# Mutating an antibody Fv against chloroplast IF-1

Our target is translation initiation factor IF-1, chloroplastic.

The target sequence, whose residues take no prefix: MKKQNLIDMEGIVTESPPNAMFRVCLDNGCQVPTHISGKIRRNYVRILPGDRVKVELSPYDLTKGRITYRFRNKRTSGTQQ

The starting Fv, numbered sequentially along its heavy (H:) and light (L:) chains: VH: EVQLVESGGGLVQPGGSLRLSCAASGFTFSDYAMSWVRQAPGKGLEWVSVIYDGGNTDYADSVKGRFTISRHNSKNTLYLQMNSLRAEDTAVYYCARLRSGFDVWGQGTTVTVSS VL: DIVMTQSPSFLSASVGDRVTITCRASQGIYSIFLAWYQQKPGKAPKLLIYAGSLLASGVPSRFSGSGSGTEFTLTISSLQPEDFATYYCQQLFNMSSMTFGQGTKLEIK

Backbone model:
Amino acid sequence: MKKQNLIDMEGIVTESPPNAMFRVCLDNGCQVPTHISGKIRRNYVRILPGDRVKVELSPYDLTKGRITYRFRNKRTSGTQQ
Amino acid sequence: EVQLVESGGGLVQPGGSLRLSCAASGFTFSDYAMSWVRQAPGKGLEWVSVIYDGGNTDYADSVKGRFTISRHNSKNTLYLQMNSLRAEDTAVYYCARLRSGFDVWGQGTTVTVSS
Amino acid sequence: DIVMTQSPSFLSASVGDRVTITCRASQGIYSIFLAWYQQKPGKAPKLLIYAGSLLASGVPSRFSGSGSGTEFTLTISSLQPEDFATYYCQQLFNMSSMTFGQGTKLEIK
């Protein structure tokens, strides 16, 4: 199976817009727009600002990052309504 | 073929307003992030603004609060509303499609801000 | 904002020369977030290289991109007459502020 140069990165969710398009500040400082993966949606994982997440990026479209996992234990900001 | 065509440029006085349009064809417009990039006469490229497929937007600091990017997906059209125009906004304005760089560009439309 | 600084600003070269243009970022970035563009007078820019090293559609193989961290290069292995243009790098590392380098004008000697 061809991997197509997909890249996994970690970061902190900074914005949670009403249309489920999130902004994530990756650990290297990069700020990317992301959507949640079908896996996140099927497992009813709620993503909030401050959550630590794993993001999958493709070199072919950097605007299509996907949140594939939420780490449970660490937050850098408070919970928002 | 994939094509972007800008329109709406012209001569406007300082403090005035202008609305640019960009007609897209040959691709599924609603699937892509879109951007405006400008170039002042004899100068380099300057990113202005982006609107993502989900509707989120970002702006260069030099235009925040004065410019508004928007899109109408059923019309395949990108817009830039420019208010409180200044002489330093004089430039060719390009519409561009964003992926991992700007892979499609229009021909540009010229905005001149002068008394 | 991430400042992208190109060197040289101007370059004179002959057909057949190997040409290297450098782009330096004010902070480290991953090469996946770096793009290069070519612009001829009176024309819109054209994407040459994306993701640091991938050729855009229709771009000849004499163009290549490389680099990491804060320093990136565009190389033209054998300059052709149609390659005389201005070249820009761009970072997409901060997609809230996607800055370009100031440009490198490549002129015929």

Every structure here is predicted, and every effect comes from comparing computed interfaces rather than from measurement.

## Methionine in place of H:Leu98

This mutation makes no appreciable difference to the prediction. Leucine rests against target Thr63, and methionine, similarly hydrophobic, does the same. The starting Fv remains our working design.

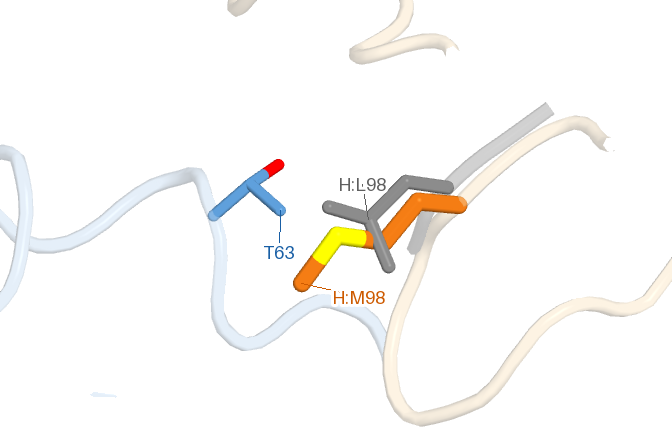
Methionine (orange) in place of H:Leu98 (gray), with target Thr63 (blue). In every panel, a dashed line is a polar contact in that particular model; the text follows the consensus of the predictions, so the two can differ.

## Glycine in place of H:Ser100, lysine in place of L:Leu54

The modelled interface deteriorates sharply, and we discard both mutations. The serine hydrogen-bonds to the target backbone at Pro59, Asp61 and Leu62, while the leucine only grazes Pro59 and Tyr60. Losing the hydroxyl may be costly, but this mutant cannot be placed reliably, so we have no new contacts to inspect.

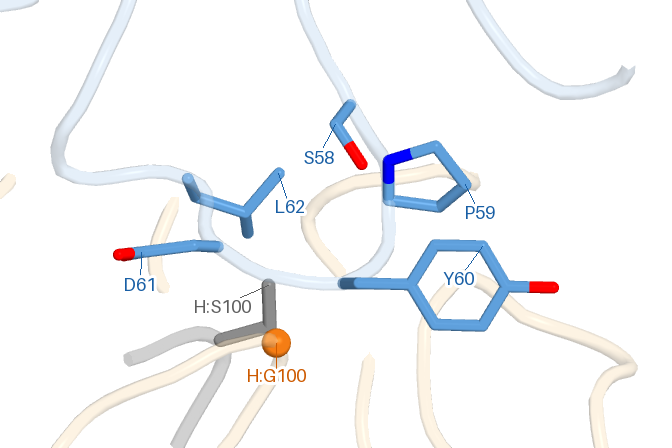
Glycine in place of H:Ser100, with target Ser58 through Leu62.

## Serine in place of H:Tyr32, leucine in place of L:Ile32, methionine in place of L:Phe93

Here the predicted effect is positive, and this mutant becomes the working design. The contacts don't tell us why. Neither residue at H:32 steadily touches the target, L:Leu32 meets target Ile7, Pro59 and Leu62 just as isoleucine does, and L:Met93 keeps Gly29 and Cys30 while giving up Asn28.

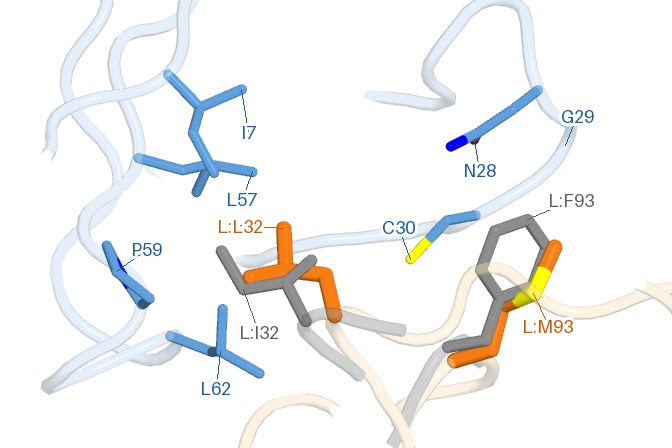
Methionine in place of L:Phe93 and leucine in place of L:Ile32, with target Ile7, Cys30, Pro59 and Leu62.

## Arginine in place of L:Tyr50, tyrosine in place of L:Leu54

This pair is predicted to bind more weakly, so we leave it behind. Arginine still lies against target Tyr60, and the new tyrosine covers Pro59 and Tyr60. But notice H:Ser100: it loses its hydrogen bonds to target Asp61 and Leu62, suggesting that the loop sits differently.

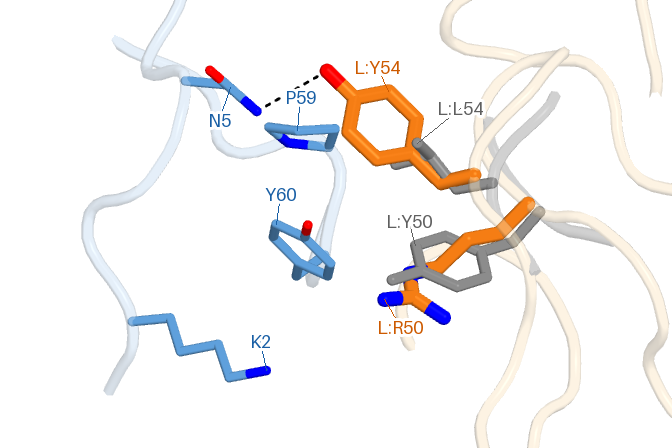
Arginine in place of L:Tyr50 and tyrosine in place of L:Leu54, with target Pro59 and Tyr60.

## Phenylalanine in place of L:Met93

The calculation is indifferent to this reversal, and methionine stays. The ring recovers target Asn28, and the backbone hydrogen bond to Gln31 persists. The earlier gain therefore probably owes more to H:Ser32, L:Leu32 or both.

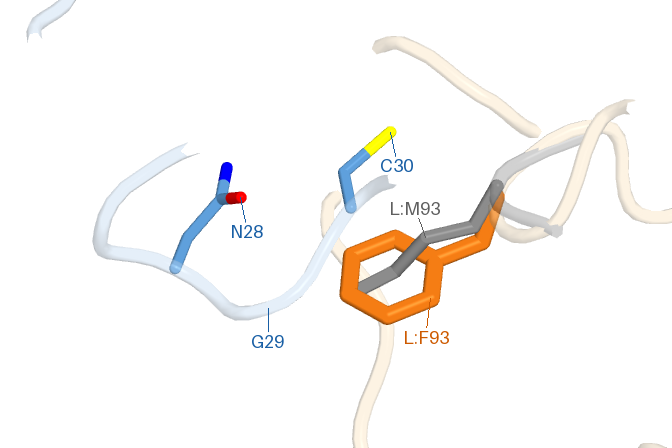
Phenylalanine in place of L:Met93, with target Asn28, Gly29 and Cys30.

## Asparagine in place of both H:Asp53 and L:Tyr50

The modelled interaction gets weaker, and we keep neither. Neutral H:Asn53 loses the salt bridge to target Lys64 and a hydrogen bond to His35. L:Asn50 trades packing against Tyr60 for a hydrogen bond to the Pro59 backbone, and H:Ser100 again lets go of the Asp61 and Leu62 backbone. Either mutation could be responsible.

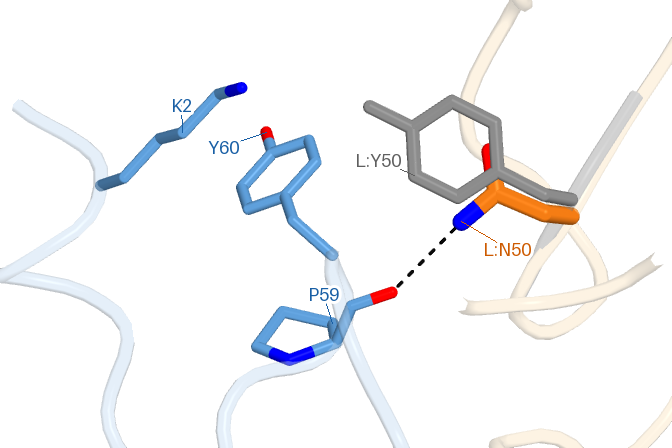
Asparagine in place of L:Tyr50, with target Pro59 and Tyr60.

## Valine in place of H:Leu98

Predicted binding is about the same. Even the shorter valine reaches target Thr63, so this position seems to accept several hydrophobic shapes. We keep leucine.

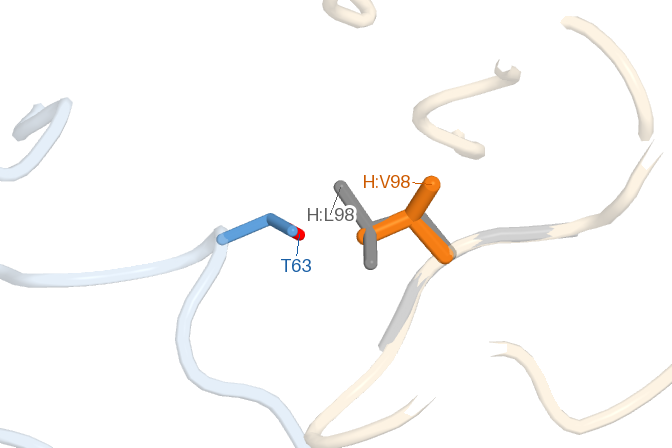
Valine in place of H:Leu98, with target Thr63.

## Phenylalanine in place of L:Tyr50

The predicted effect is neutral. The ring still meets target Tyr60, which suggests that the binder's hydroxyl adds little here. Tyrosine stays.

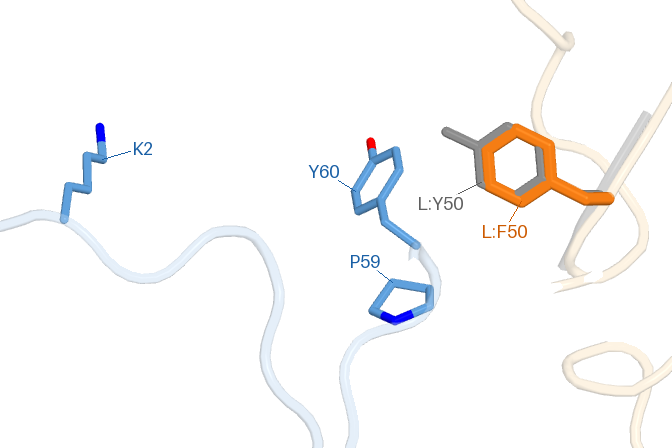
Phenylalanine in place of L:Tyr50, with target Pro59 and Tyr60.

## Asparagine in place of L:Leu32

This mutation is disfavored by the calculation. Leucine spans target Ile7, Pro59 and Leu62, whereas asparagine holds only Ile7. The side chains are similar in size, so the likely problem is a polar amide on a hydrophobic patch. We retain leucine.

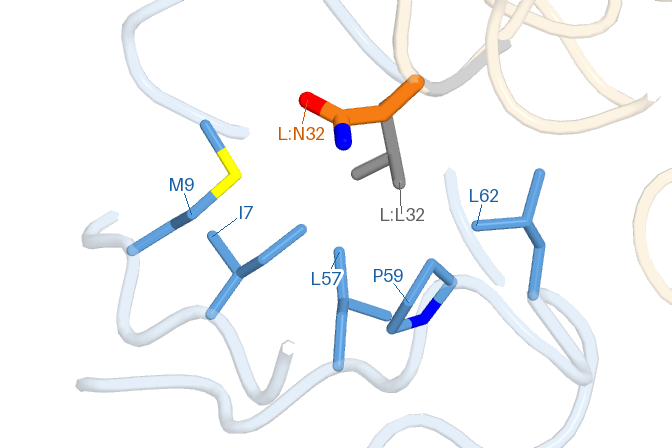
Asparagine in place of L:Leu32, with target Ile7, Pro59 and Leu62.

## Tryptophan in place of H:Asn56, threonine in place of L:Tyr30

The modelled interface improves, and both mutations enter the working design. Asparagine touches target Met21 and hydrogen-bonds to Asn19; tryptophan gives up that bond but spreads across Pro17, Met21, Phe22, Arg23 and Pro33. Threonine loses the tyrosine's contact with Met9 and only brushes Asn28. The broad indole looks like the source of the gain, though we don't see it alone.

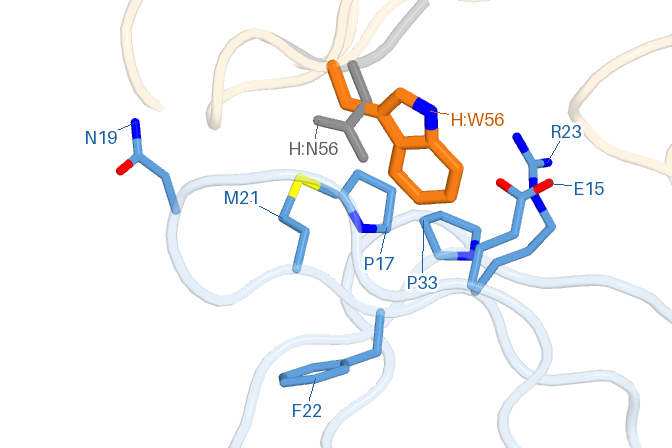
Tryptophan in place of H:Asn56, with target Pro17, Met21, Phe22, Arg23 and Pro33.

## Glutamate in place of H:Trp56, tyrosine in place of H:Ser100

Together these have a negative predicted effect, and we drop them. Of the tryptophan's target patch, charged glutamate retains only Met21. Tyrosine touches target Tyr60 but makes none of the serine's bonds to the backbone, perhaps because it is too bulky to tuck in.

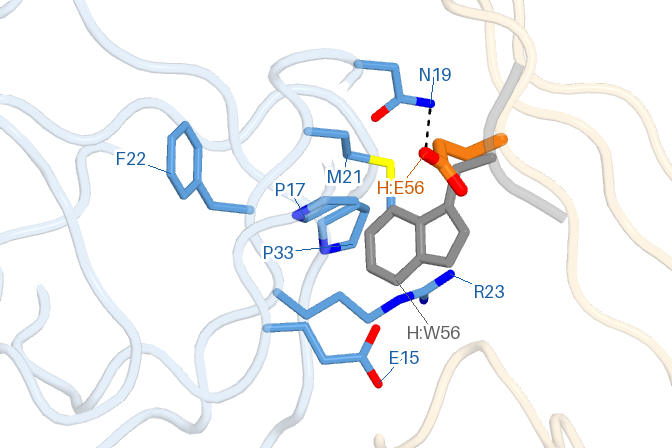
Glutamate in place of H:Trp56, with target Pro17, Met21 and Arg23.

## Phenylalanine in place of H:Trp56, arginine in place of H:Ser100, glutamate in place of L:Ser96

This mutant is predicted to bind more weakly and is set aside. Phenylalanine covers much of the tryptophan's patch, and glutamate merely skims target Arg23 and Gln31. Suspicion falls on the long arginine, which reaches Tyr60 but forfeits the serine's hydrogen bonds.

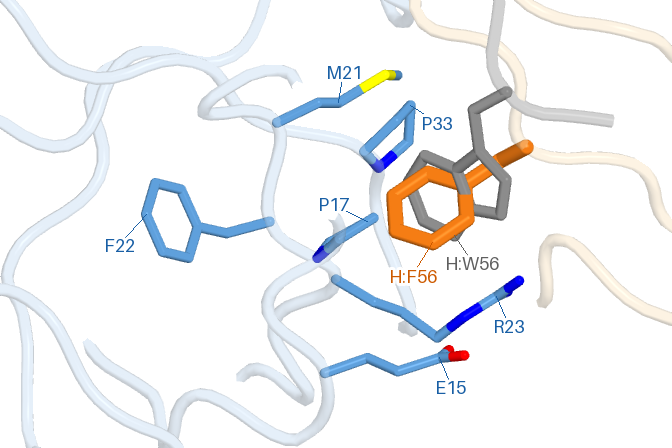
Phenylalanine in place of H:Trp56, with target Glu15, Pro17, Met21 and Arg23.

## Aspartate in place of H:Gly54, asparagine in place of H:Ser100, tryptophan in place of L:Met93

The modelled interaction holds level, so the working design stands. Aspartate engages target Asn19 and Met21, while tryptophan covers Asn28 through Cys30 without the backbone bond to Gln31. Compact, polar H:Asn100 still hydrogen-bonds to the Pro59 backbone and touches Leu62. It may be a passable substitute, or gains and losses may cancel.

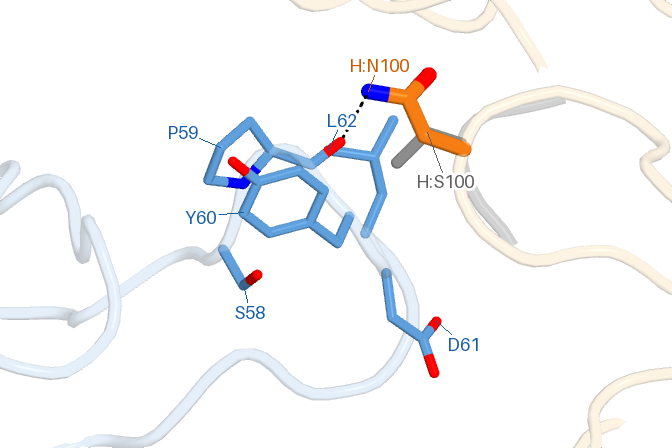
Asparagine in place of H:Ser100, with target Ser58 through Leu62.

## Glutamate in place of H:Asp58, lysine in place of L:Leu32, arginine in place of L:Tyr50

The calculation disfavors this combination, and we carry none of it forward. Glutamate preserves the salt bridge to target Arg23, but lysine loses Pro59 and Leu62, as asparagine does there. Arginine keeps Tyr60, yet H:Ser100 sheds its bonds to the target backbone from Tyr60 through Leu62. The light-chain mutations are the likelier cause.

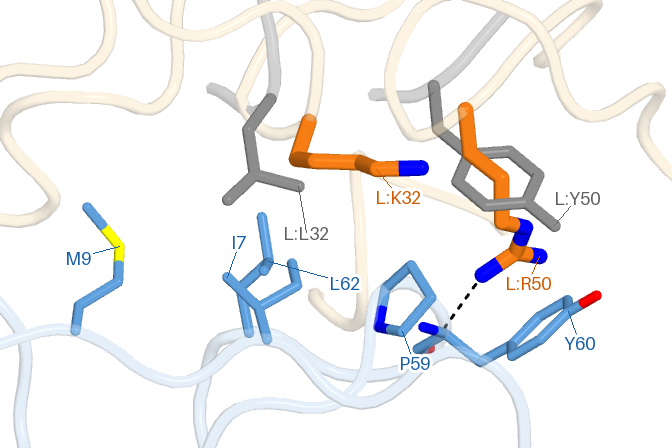
Lysine in place of L:Leu32 and arginine in place of L:Tyr50, with target Ile7, Pro59, Tyr60 and Leu62.

## Valine in place of L:Leu54, aspartate in place of L:Asn94

We see little change in predicted binding, and adopt neither. Valine falls short of target Pro59, and aspartate, like asparagine, hardly reaches Gln31. Both positions appear peripheral in this design.

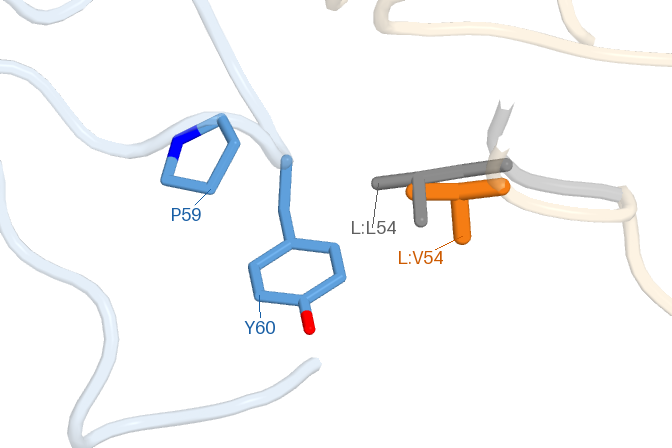
Valine in place of L:Leu54, with target Pro59 and Tyr60.

## Tryptophan in place of L:Ser96

This mutant is predicted to bind more tightly and becomes the working design. Serine scarcely reaches target Arg23, whereas tryptophan lies across Arg23, Gln31, Val32 and Pro33. Arg23 loses its salt bridge with H:Asp58 and gains a hydrogen bond with L:Asn94. The credit belongs to this single mutation, probably because it fills space that serine leaves empty.

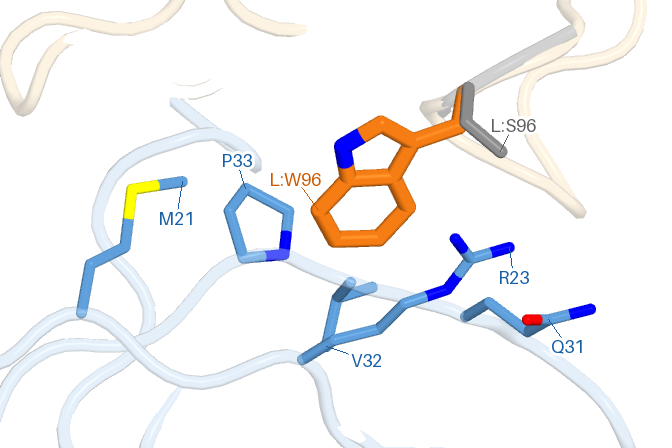
Tryptophan in place of L:Ser96, with target Arg23, Gln31, Val32 and Pro33.

## Tryptophan in place of L:Tyr50, alanine in place of L:Gly52

The modelled interface neither improves nor deteriorates, so we keep the working design. Tryptophan takes over the contact with target Tyr60, and alanine, like glycine, finds no lasting partner on the target.

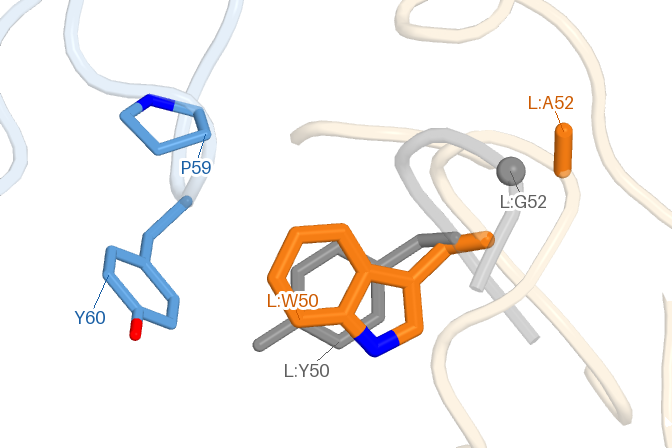
Tryptophan in place of L:Tyr50 and alanine in place of L:Gly52, with target Pro59 and Tyr60.

## Tryptophan in place of L:Tyr50

On its own, this mutation also leaves the prediction about level. The larger ring meets the same target Tyr60 and apparently adds nothing, so tyrosine remains.

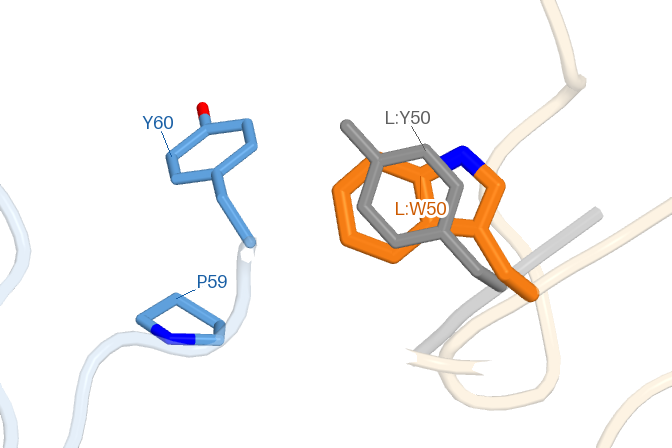
Tryptophan in place of L:Tyr50, with target Pro59 and Tyr60.

## What this target wants from a binder

Our best design carries H:Ser32, H:Trp56, L:Thr30, L:Leu32, L:Met93 and L:Trp96. Its interface is modelled with confidence, and the calculation favors it over the start by a large margin.

Here is its sequence: VH: EVQLVESGGGLVQPGGSLRLSCAASGFTFSDSAMSWVRQAPGKGLEWVSVIYDGGWTDYADSVKGRFTISRHNSKNTLYLQMNSLRAEDTAVYYCARLRSGFDVWGQGTTVTVSS VL: DIVMTQSPSFLSASVGDRVTITCRASQGITSLFLAWYQQKPGKAPKLLIYAGSLLASGVPSRFSGSGSGTEFTLTISSLQPEDFATYYCQQLMNMWSMTFGQGTKLEIK

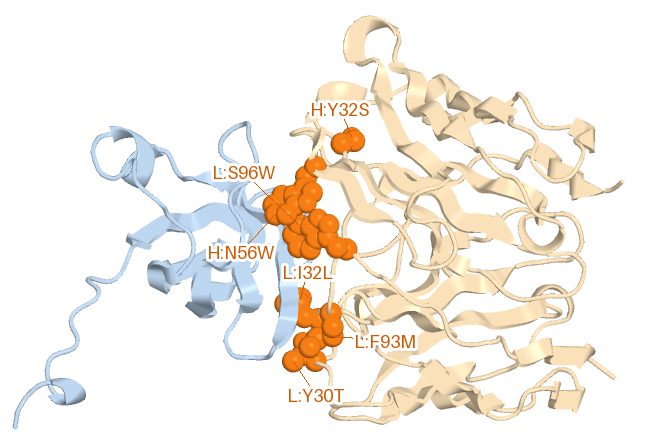
The final complex, with the target pale blue, the binder pale orange and the side chains that differ from the start as orange spheres.

So what do the predictions favor? They favor broad aromatic side chains around target Arg23: tryptophan at L:96 and, less certainly, at H:56. For the target loop from Pro59 to Leu62, they point to an aliphatic residue at L:32, a small hydrogen-bonding one at H:100, and an aromatic ring at L:50. Nearby, H:Tyr52 and a hydrophobic H:98 meet Thr63, and acidic H:Asp53 pairs with Lys64.

They disfavor a polar residue at L:32. On the evidence of combined mutations, they also caution against glycine or bulky side chains at H:100, arginine or asparagine at L:50, glutamate at H:56, and removing the charge at H:53.